Biochemist: The surface this antibody Fv covers is a face of β-strands on a DUF4382 domain-containing protein from Roseivirga, with many acidic side chains, some arginines and a hydrophobic patch.

The target is: MKKLILSTFALLLVLSCSDEPAPFEAYPQTHDIRFTIEASDKRGSEIDLDIEGDNLDISWRSSSNDNLPLDISYPNTTVAYLTIATINYRDLSEVQVGVPFEPYTIKMTIRVDDEIVESKEVTISESGQVDFVNYSFQ

The starting Fv is: VH: EVQLVQSGAEVKKPGESLKISCKGSGYTFTNHDIGWVRQMPGKGLEWMGIIEPSDSDTRYSPSFQGQVTISADKSISTAYLQWSSLKASDTAMYYCARTRHFLREIQFWGQGTLVTVSS VL: DIQMTQSPSSLSASVGDRVTITCRASQSVKMEFNWYQQKPGKAPKLLIYAADNLSSGVPSRFSGSGSGTDFTLTISSLQPEDFATYYCQQTYSYPATFGQGTKVEVK

Structural biologist: Every structure here is a model, and every verdict on binding is a prediction from it, not a measurement. H: and L: mark the heavy and light chains, each numbered sequentially, and unprefixed residues are the target's. Each mutant is compared with the parent, the best design so far.

Biochemist: What do H:R100S and H:H101R do, in CDR-H3?

Structural biologist: H:R100 forms a salt bridge with D50, and H:H101 hydrogen-bonds to E46, R61 and R90. The mutant is a far poorer predicted binder, with no reliable placement. It probably misses the bridge, and the new arginine may repel the target's arginines.

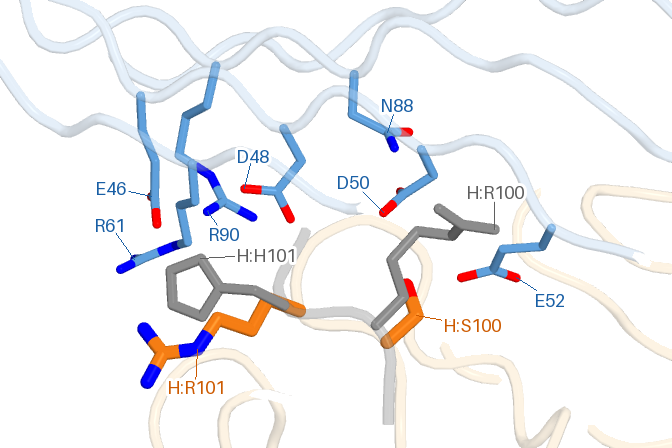
H:R100S and H:H101R near E46, D50, R61 and R90, with old side chains gray, new ones orange and target residues blue. These views use one predicted model apiece and draw its polar contacts as dashes; the description keeps to bonds found in a majority of the models.

Biochemist: And H:N31G with L:S56D?

Structural biologist: H:N31, in CDR-H1, hydrogen-bonds to S59, while L:S56, in CDR-L2, rests against I84. The predicted loss is large and the binding mode uncertain. Glycine cannot make that side-chain bond, and aspartate may suit this acidic face badly.

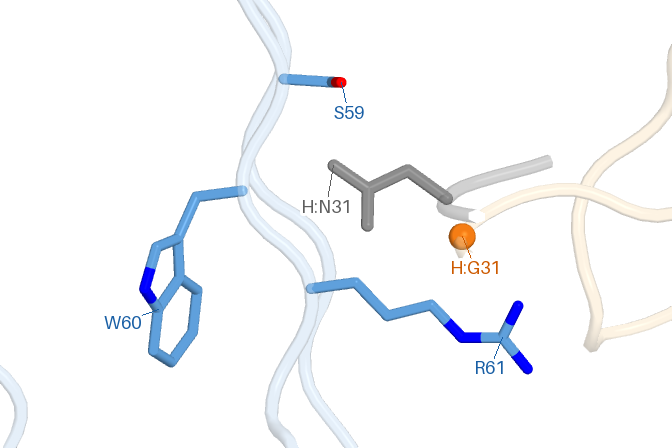
H:N31G, overlaid on the parent's pose, beside S59, W60 and R61.

Biochemist: What about two glycines, H:L103G and L:L54G?

Structural biologist: H:L103 packs against F132, and L:L54 only grazes I84. The calculation disfavors the pair. L:G54 still grazes I84, but H:G103 has no lasting contact, so lost hydrophobic packing is the likelier cause.

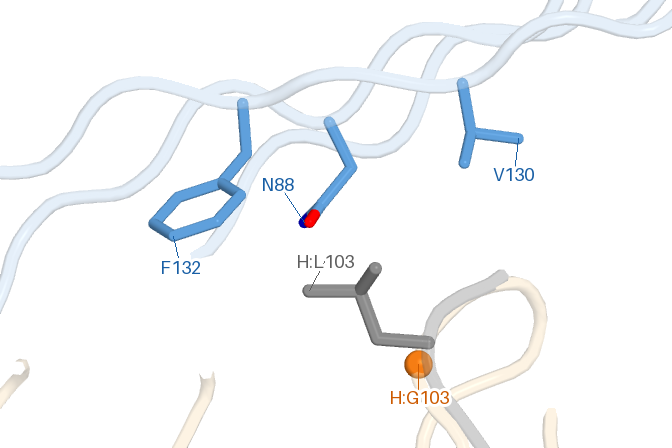
H:L103G with N88, V130 and F132.

Biochemist: How do H:E52Y and H:R98Y fare?

Structural biologist: H:E52, in CDR-H2, forms a salt bridge with R61, and H:R98 bridges to the target's E52 and D57. The tyrosines are predicted to destabilize the complex greatly, leaving no dependable pose. Neither can replace an ion pair.

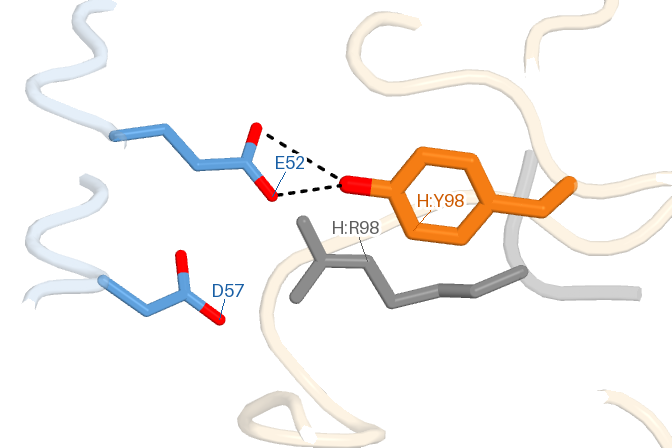
H:R98Y beside the target's E52 and D57.

Biochemist: And H:E52D alone?

Structural biologist: This shortens the partner of R61 but keeps its charge. It is a large predicted loss, with no trustworthy pose. Perhaps aspartate cannot reach R61 in this parent.

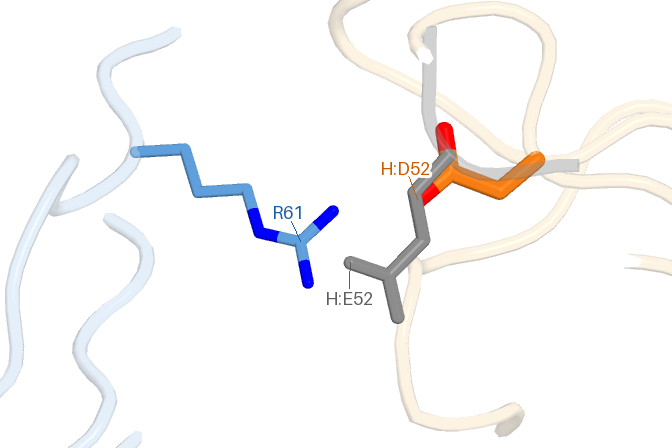
H:E52D and R61.

Biochemist: What happens with H:F102Y and H:Q107H?

Structural biologist: H:F102 lies against E46, I47, D48, N88 and R90, and H:Q107 hydrogen-bonds to the target's E52. The calculation strongly disfavors this mutant and cannot place it confidently. The hydroxyl may crowd a tight site, though the histidine could be responsible.

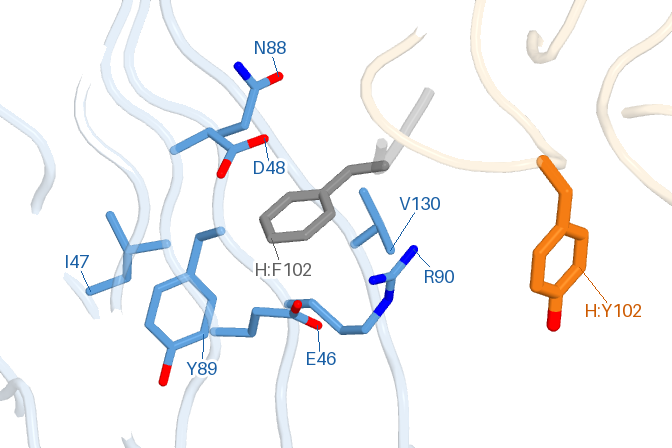
H:F102Y, overlaid on the parent's pose, among E46, D48, N88 and R90.

Biochemist: What about H:Y27R and H:N31K, in CDR-H1?

Structural biologist: H:Y27 brushes D57, and H:N31 has its bond to S59. This is a poorer predicted binder. H:R27 finds no stable partner, and H:K31 trades the S59 bond for a backbone hydrogen bond with R61, whose charge may repel it.

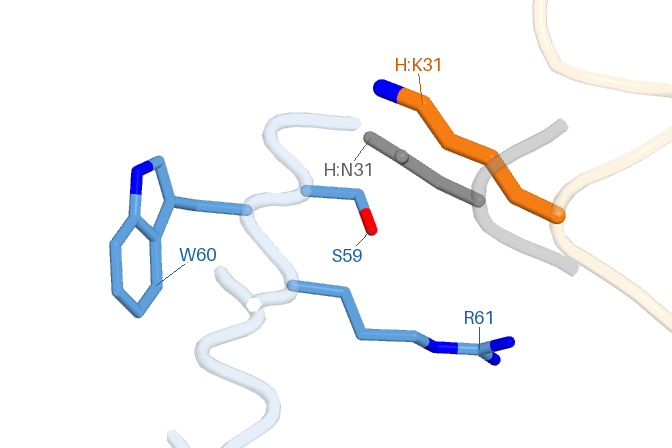
H:N31K near S59, W60 and R61.

Biochemist: And H:Y27W with H:N31R?

Structural biologist: The same contacts with D57 and S59 are at stake, and the result is a predicted loss. Tryptophan still only brushes D57, while arginine behaves like the lysine. Giving up the S59 bond is a plausible shared cost.

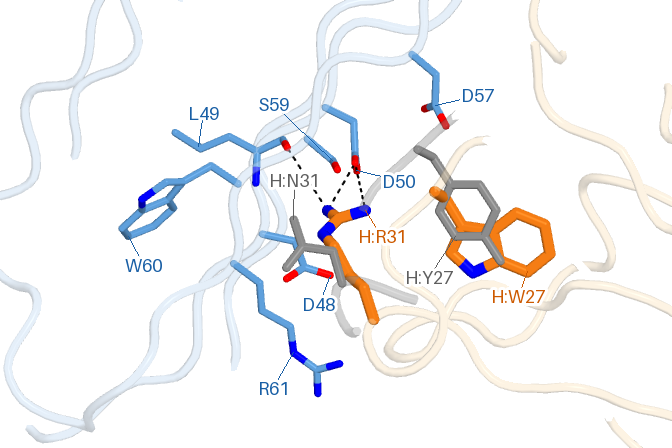
H:Y27W and H:N31R with D57, S59 and R61.

Biochemist: What do H:H101I and H:F102V do?

Structural biologist: They remove the histidine's bonds to E46, R61 and R90 and the ring lying between E46 and N88. The pair is predicted to stabilize the complex and becomes the parent. H:I101 packs against E46, D48 and R61, and H:V102 reaches Y89 and V130. Both form backbone hydrogen bonds with D48, the valine also with R90, and L:E32 gains a salt bridge to R90. Compact branched residues may let the loop settle closer, though neither can be credited alone.

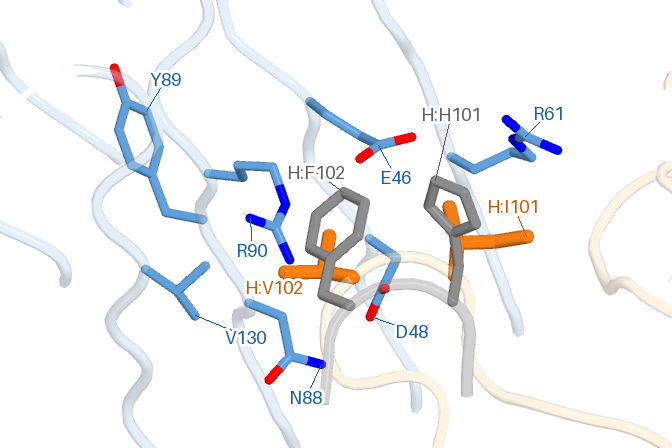
H:H101I and H:F102V with E46, D48, R61, Y89, R90 and V130.

Biochemist: How about H:D33N and H:L103D?

Structural biologist: H:D33 now scarcely meets R61, while H:L103 packs against N88, V130 and F132. The predicted loss is large, and the pose is unresolved. I suspect the charge placed against the hydrophobic patch.

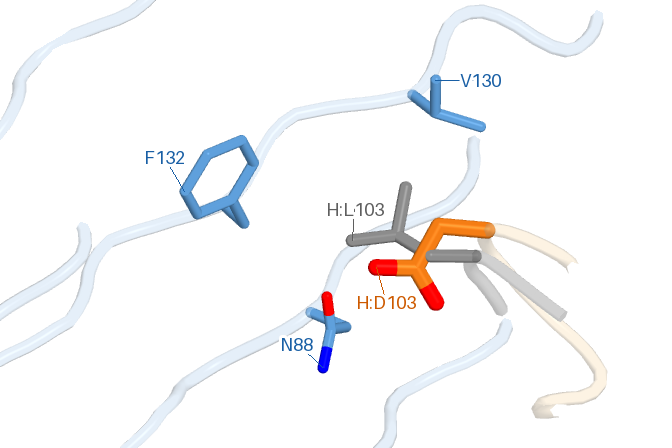
H:L103D facing N88, V130 and F132.

Biochemist: And H:R100K with H:I101G?

Structural biologist: The arginine pairs with D50, and the isoleucine packs against E46, D48 and R61. The calculation disfavors the mutant. Lysine bridges to D50 and the target's E52, and glycine keeps the backbone bond to D48, but the isoleucine's packing is gone. The contacts of H:N31 with S59 and H:L103 with F132 also disappear, suggesting a wider loosening.

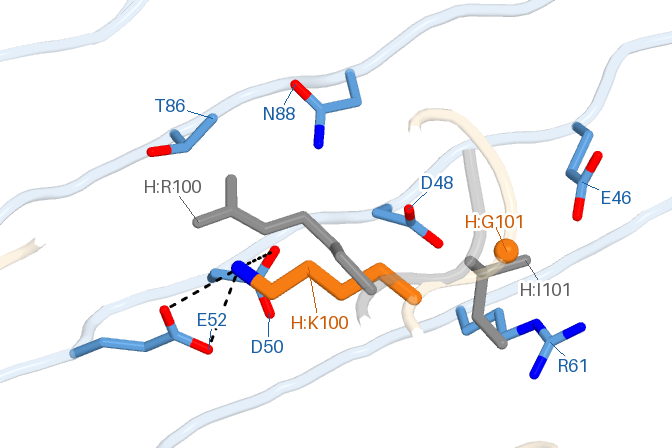
H:R100K and H:I101G near E46, D48, D50, E52 and R61.

Biochemist: What about L:M31F, in CDR-L1?

Structural biologist: The methionine sits against V130 and F132. Phenylalanine gives a better predicted binder and is carried forward. It touches the same residues, and the L:E32 bridge to R90 is lost, so the contacts alone don't explain it. A rigid ring may fit the patch more snugly.

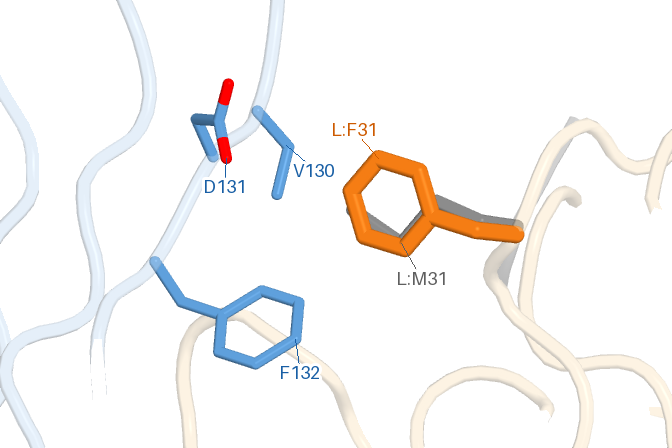
L:M31F beside V130, D131 and F132.

Biochemist: How do H:I101F and L:E32L compare?

Structural biologist: H:I101 has its packing and its backbone bond to D48, while L:E32 just skims V130. The replacements are predicted to destabilize the complex. Leucine also skims V130, and phenylalanine keeps the packing partners but loses the bond. H:V102 leaves V130 too, so the ring may displace the loop.

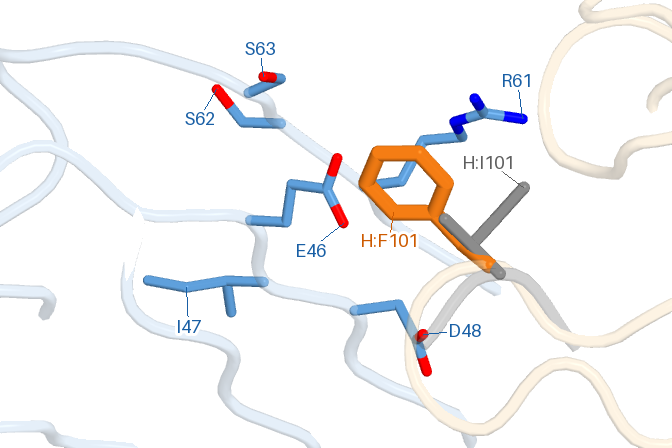
H:I101F with E46, D48 and R61.

Biochemist: And H:R100V with L:L54S?

Structural biologist: H:R100 lies against D48 and bridges to D50, whereas L:L54 hardly reaches I84. This is a much poorer predicted binder, with no convincing pose. As with serine there, losing the positive charge is the likely cause.

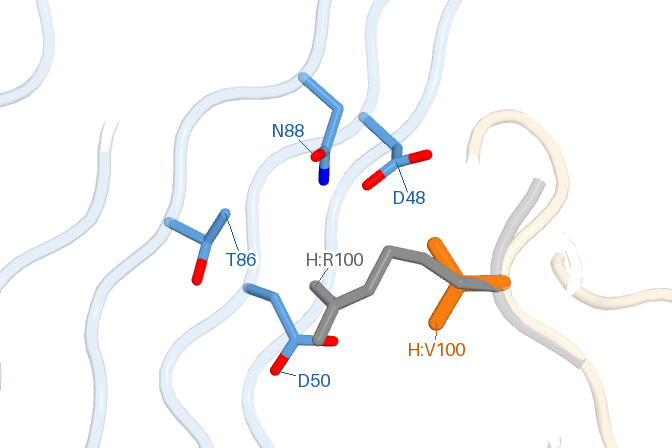
H:R100V, overlaid on the parent's pose, near D48, D50, T86 and N88.

Biochemist: What about H:R98K and H:V102T?

Structural biologist: H:R98 bridges to the target's E52 and D57, and H:V102 nestles among residues including D48, Y89, R90 and V130. Together they bring a predicted loss. Lysine keeps both bridges. Threonine hydrogen-bonds to D48 but loses I47, Y89, R90 and V130, and H:I101 loses its backbone bond, which suggests position 102 prefers a nonpolar side chain.

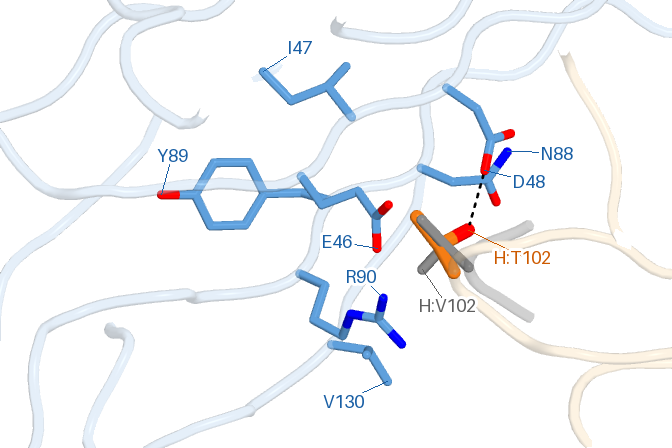
H:V102T among D48, N88, Y89, R90 and V130.

Biochemist: What happens with H:D33Y and H:E52D together?

Structural biologist: In this parent, H:D33 is at the fringe of R61 and H:E52 has no persistent contact. The calculation favors the pair, making it the new parent. H:D52 forms a salt bridge with R61 and H:S54 gains a hydrogen bond to it, while H:Y33 only grazes E46 and R61. H:E52D alone was a large predicted loss earlier, so its effect seems to depend on the tyrosine, the intervening replacements, or both.

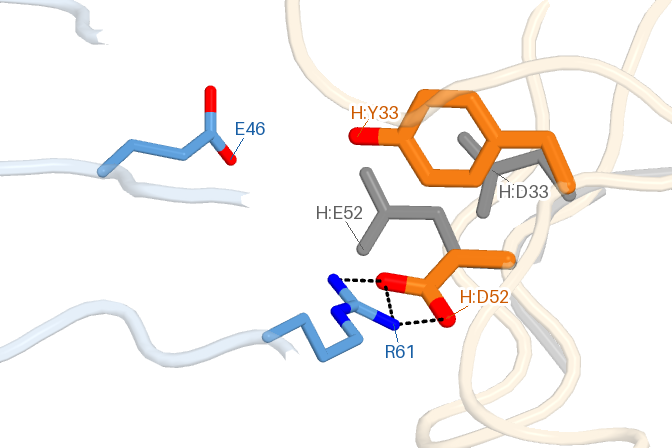
H:D33Y and H:E52D with E46 and R61.

Biochemist: And H:N31H with L:S56K?

Structural biologist: H:N31 bonds to S59 and leans on R61, while L:S56 bonds to the L82 backbone and touches I84. Predicted binding is about unchanged, so the parent stays. Histidine keeps a bond to S59, and lysine swaps the serine's contacts for packing against G53 and L82 and a salt bridge to D54. The exchanges may roughly cancel.

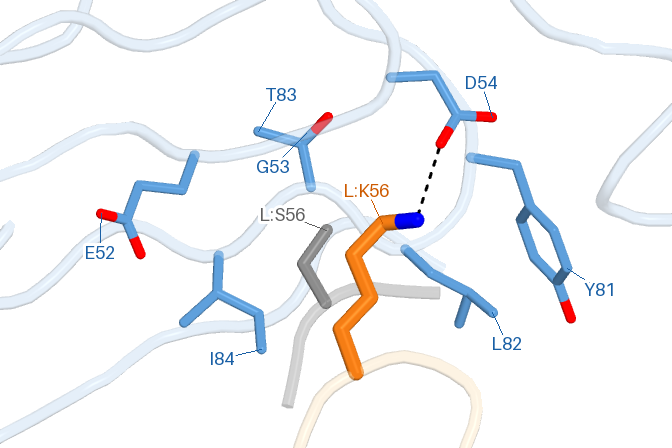
L:S56K near G53, D54, L82 and I84.

Biochemist: Which design is best overall?

Structural biologist: The one carrying H:D33Y, H:E52D, H:H101I, H:F102V and L:M31F. It is a far better predicted binder than the start, with a confidently modelled interface.

Its sequence is: VH: EVQLVQSGAEVKKPGESLKISCKGSGYTFTNHYIGWVRQMPGKGLEWMGIIDPSDSDTRYSPSFQGQVTISADKSISTAYLQWSSLKASDTAMYYCARTRIVLREIQFWGQGTLVTVSS VL: DIQMTQSPSSLSASVGDRVTITCRASQSVKFEFNWYQQKPGKAPKLLIYAADNLSSGVPSRFSGSGSGTDFTLTISSLQPEDFATYYCQQTYSYPATFGQGTKVEVK

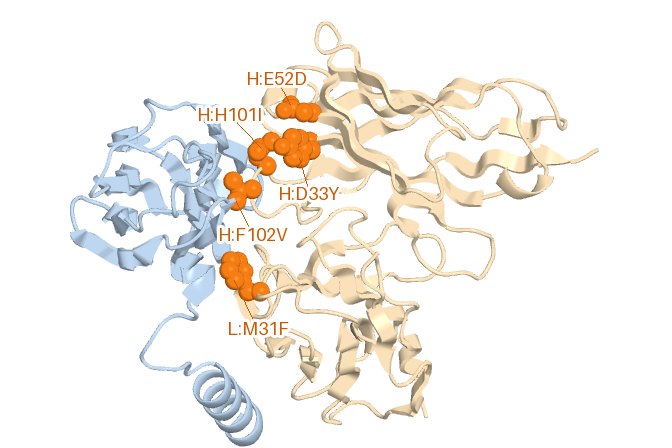
The final complex, with the target pale blue, the binder pale orange and side chains that differ from the start as orange spheres.

Biochemist: So what does this target want from a binder?

Structural biologist: The predictions favor positive charges at H:98 and H:100, facing the target's E52, D57 and D50, with arginine retained at both. They favor compact, branched, nonpolar residues at H:101 and H:102, where backbone hydrogen bonds form with D48 and R90. The V130 and F132 patch suits leucine at H:103 and phenylalanine at L:31. S59 suits a hydrogen-bonding residue at H:31, and R61 an acid at H:52 whose best length depends on its surroundings.

They argue against removing those charges, putting glycine or aspartate at H:103, placing long basic side chains beside R61, or making H:101 and H:102 bulky or polar. Most of that evidence comes from paired replacements, so advice on any single position is an inference.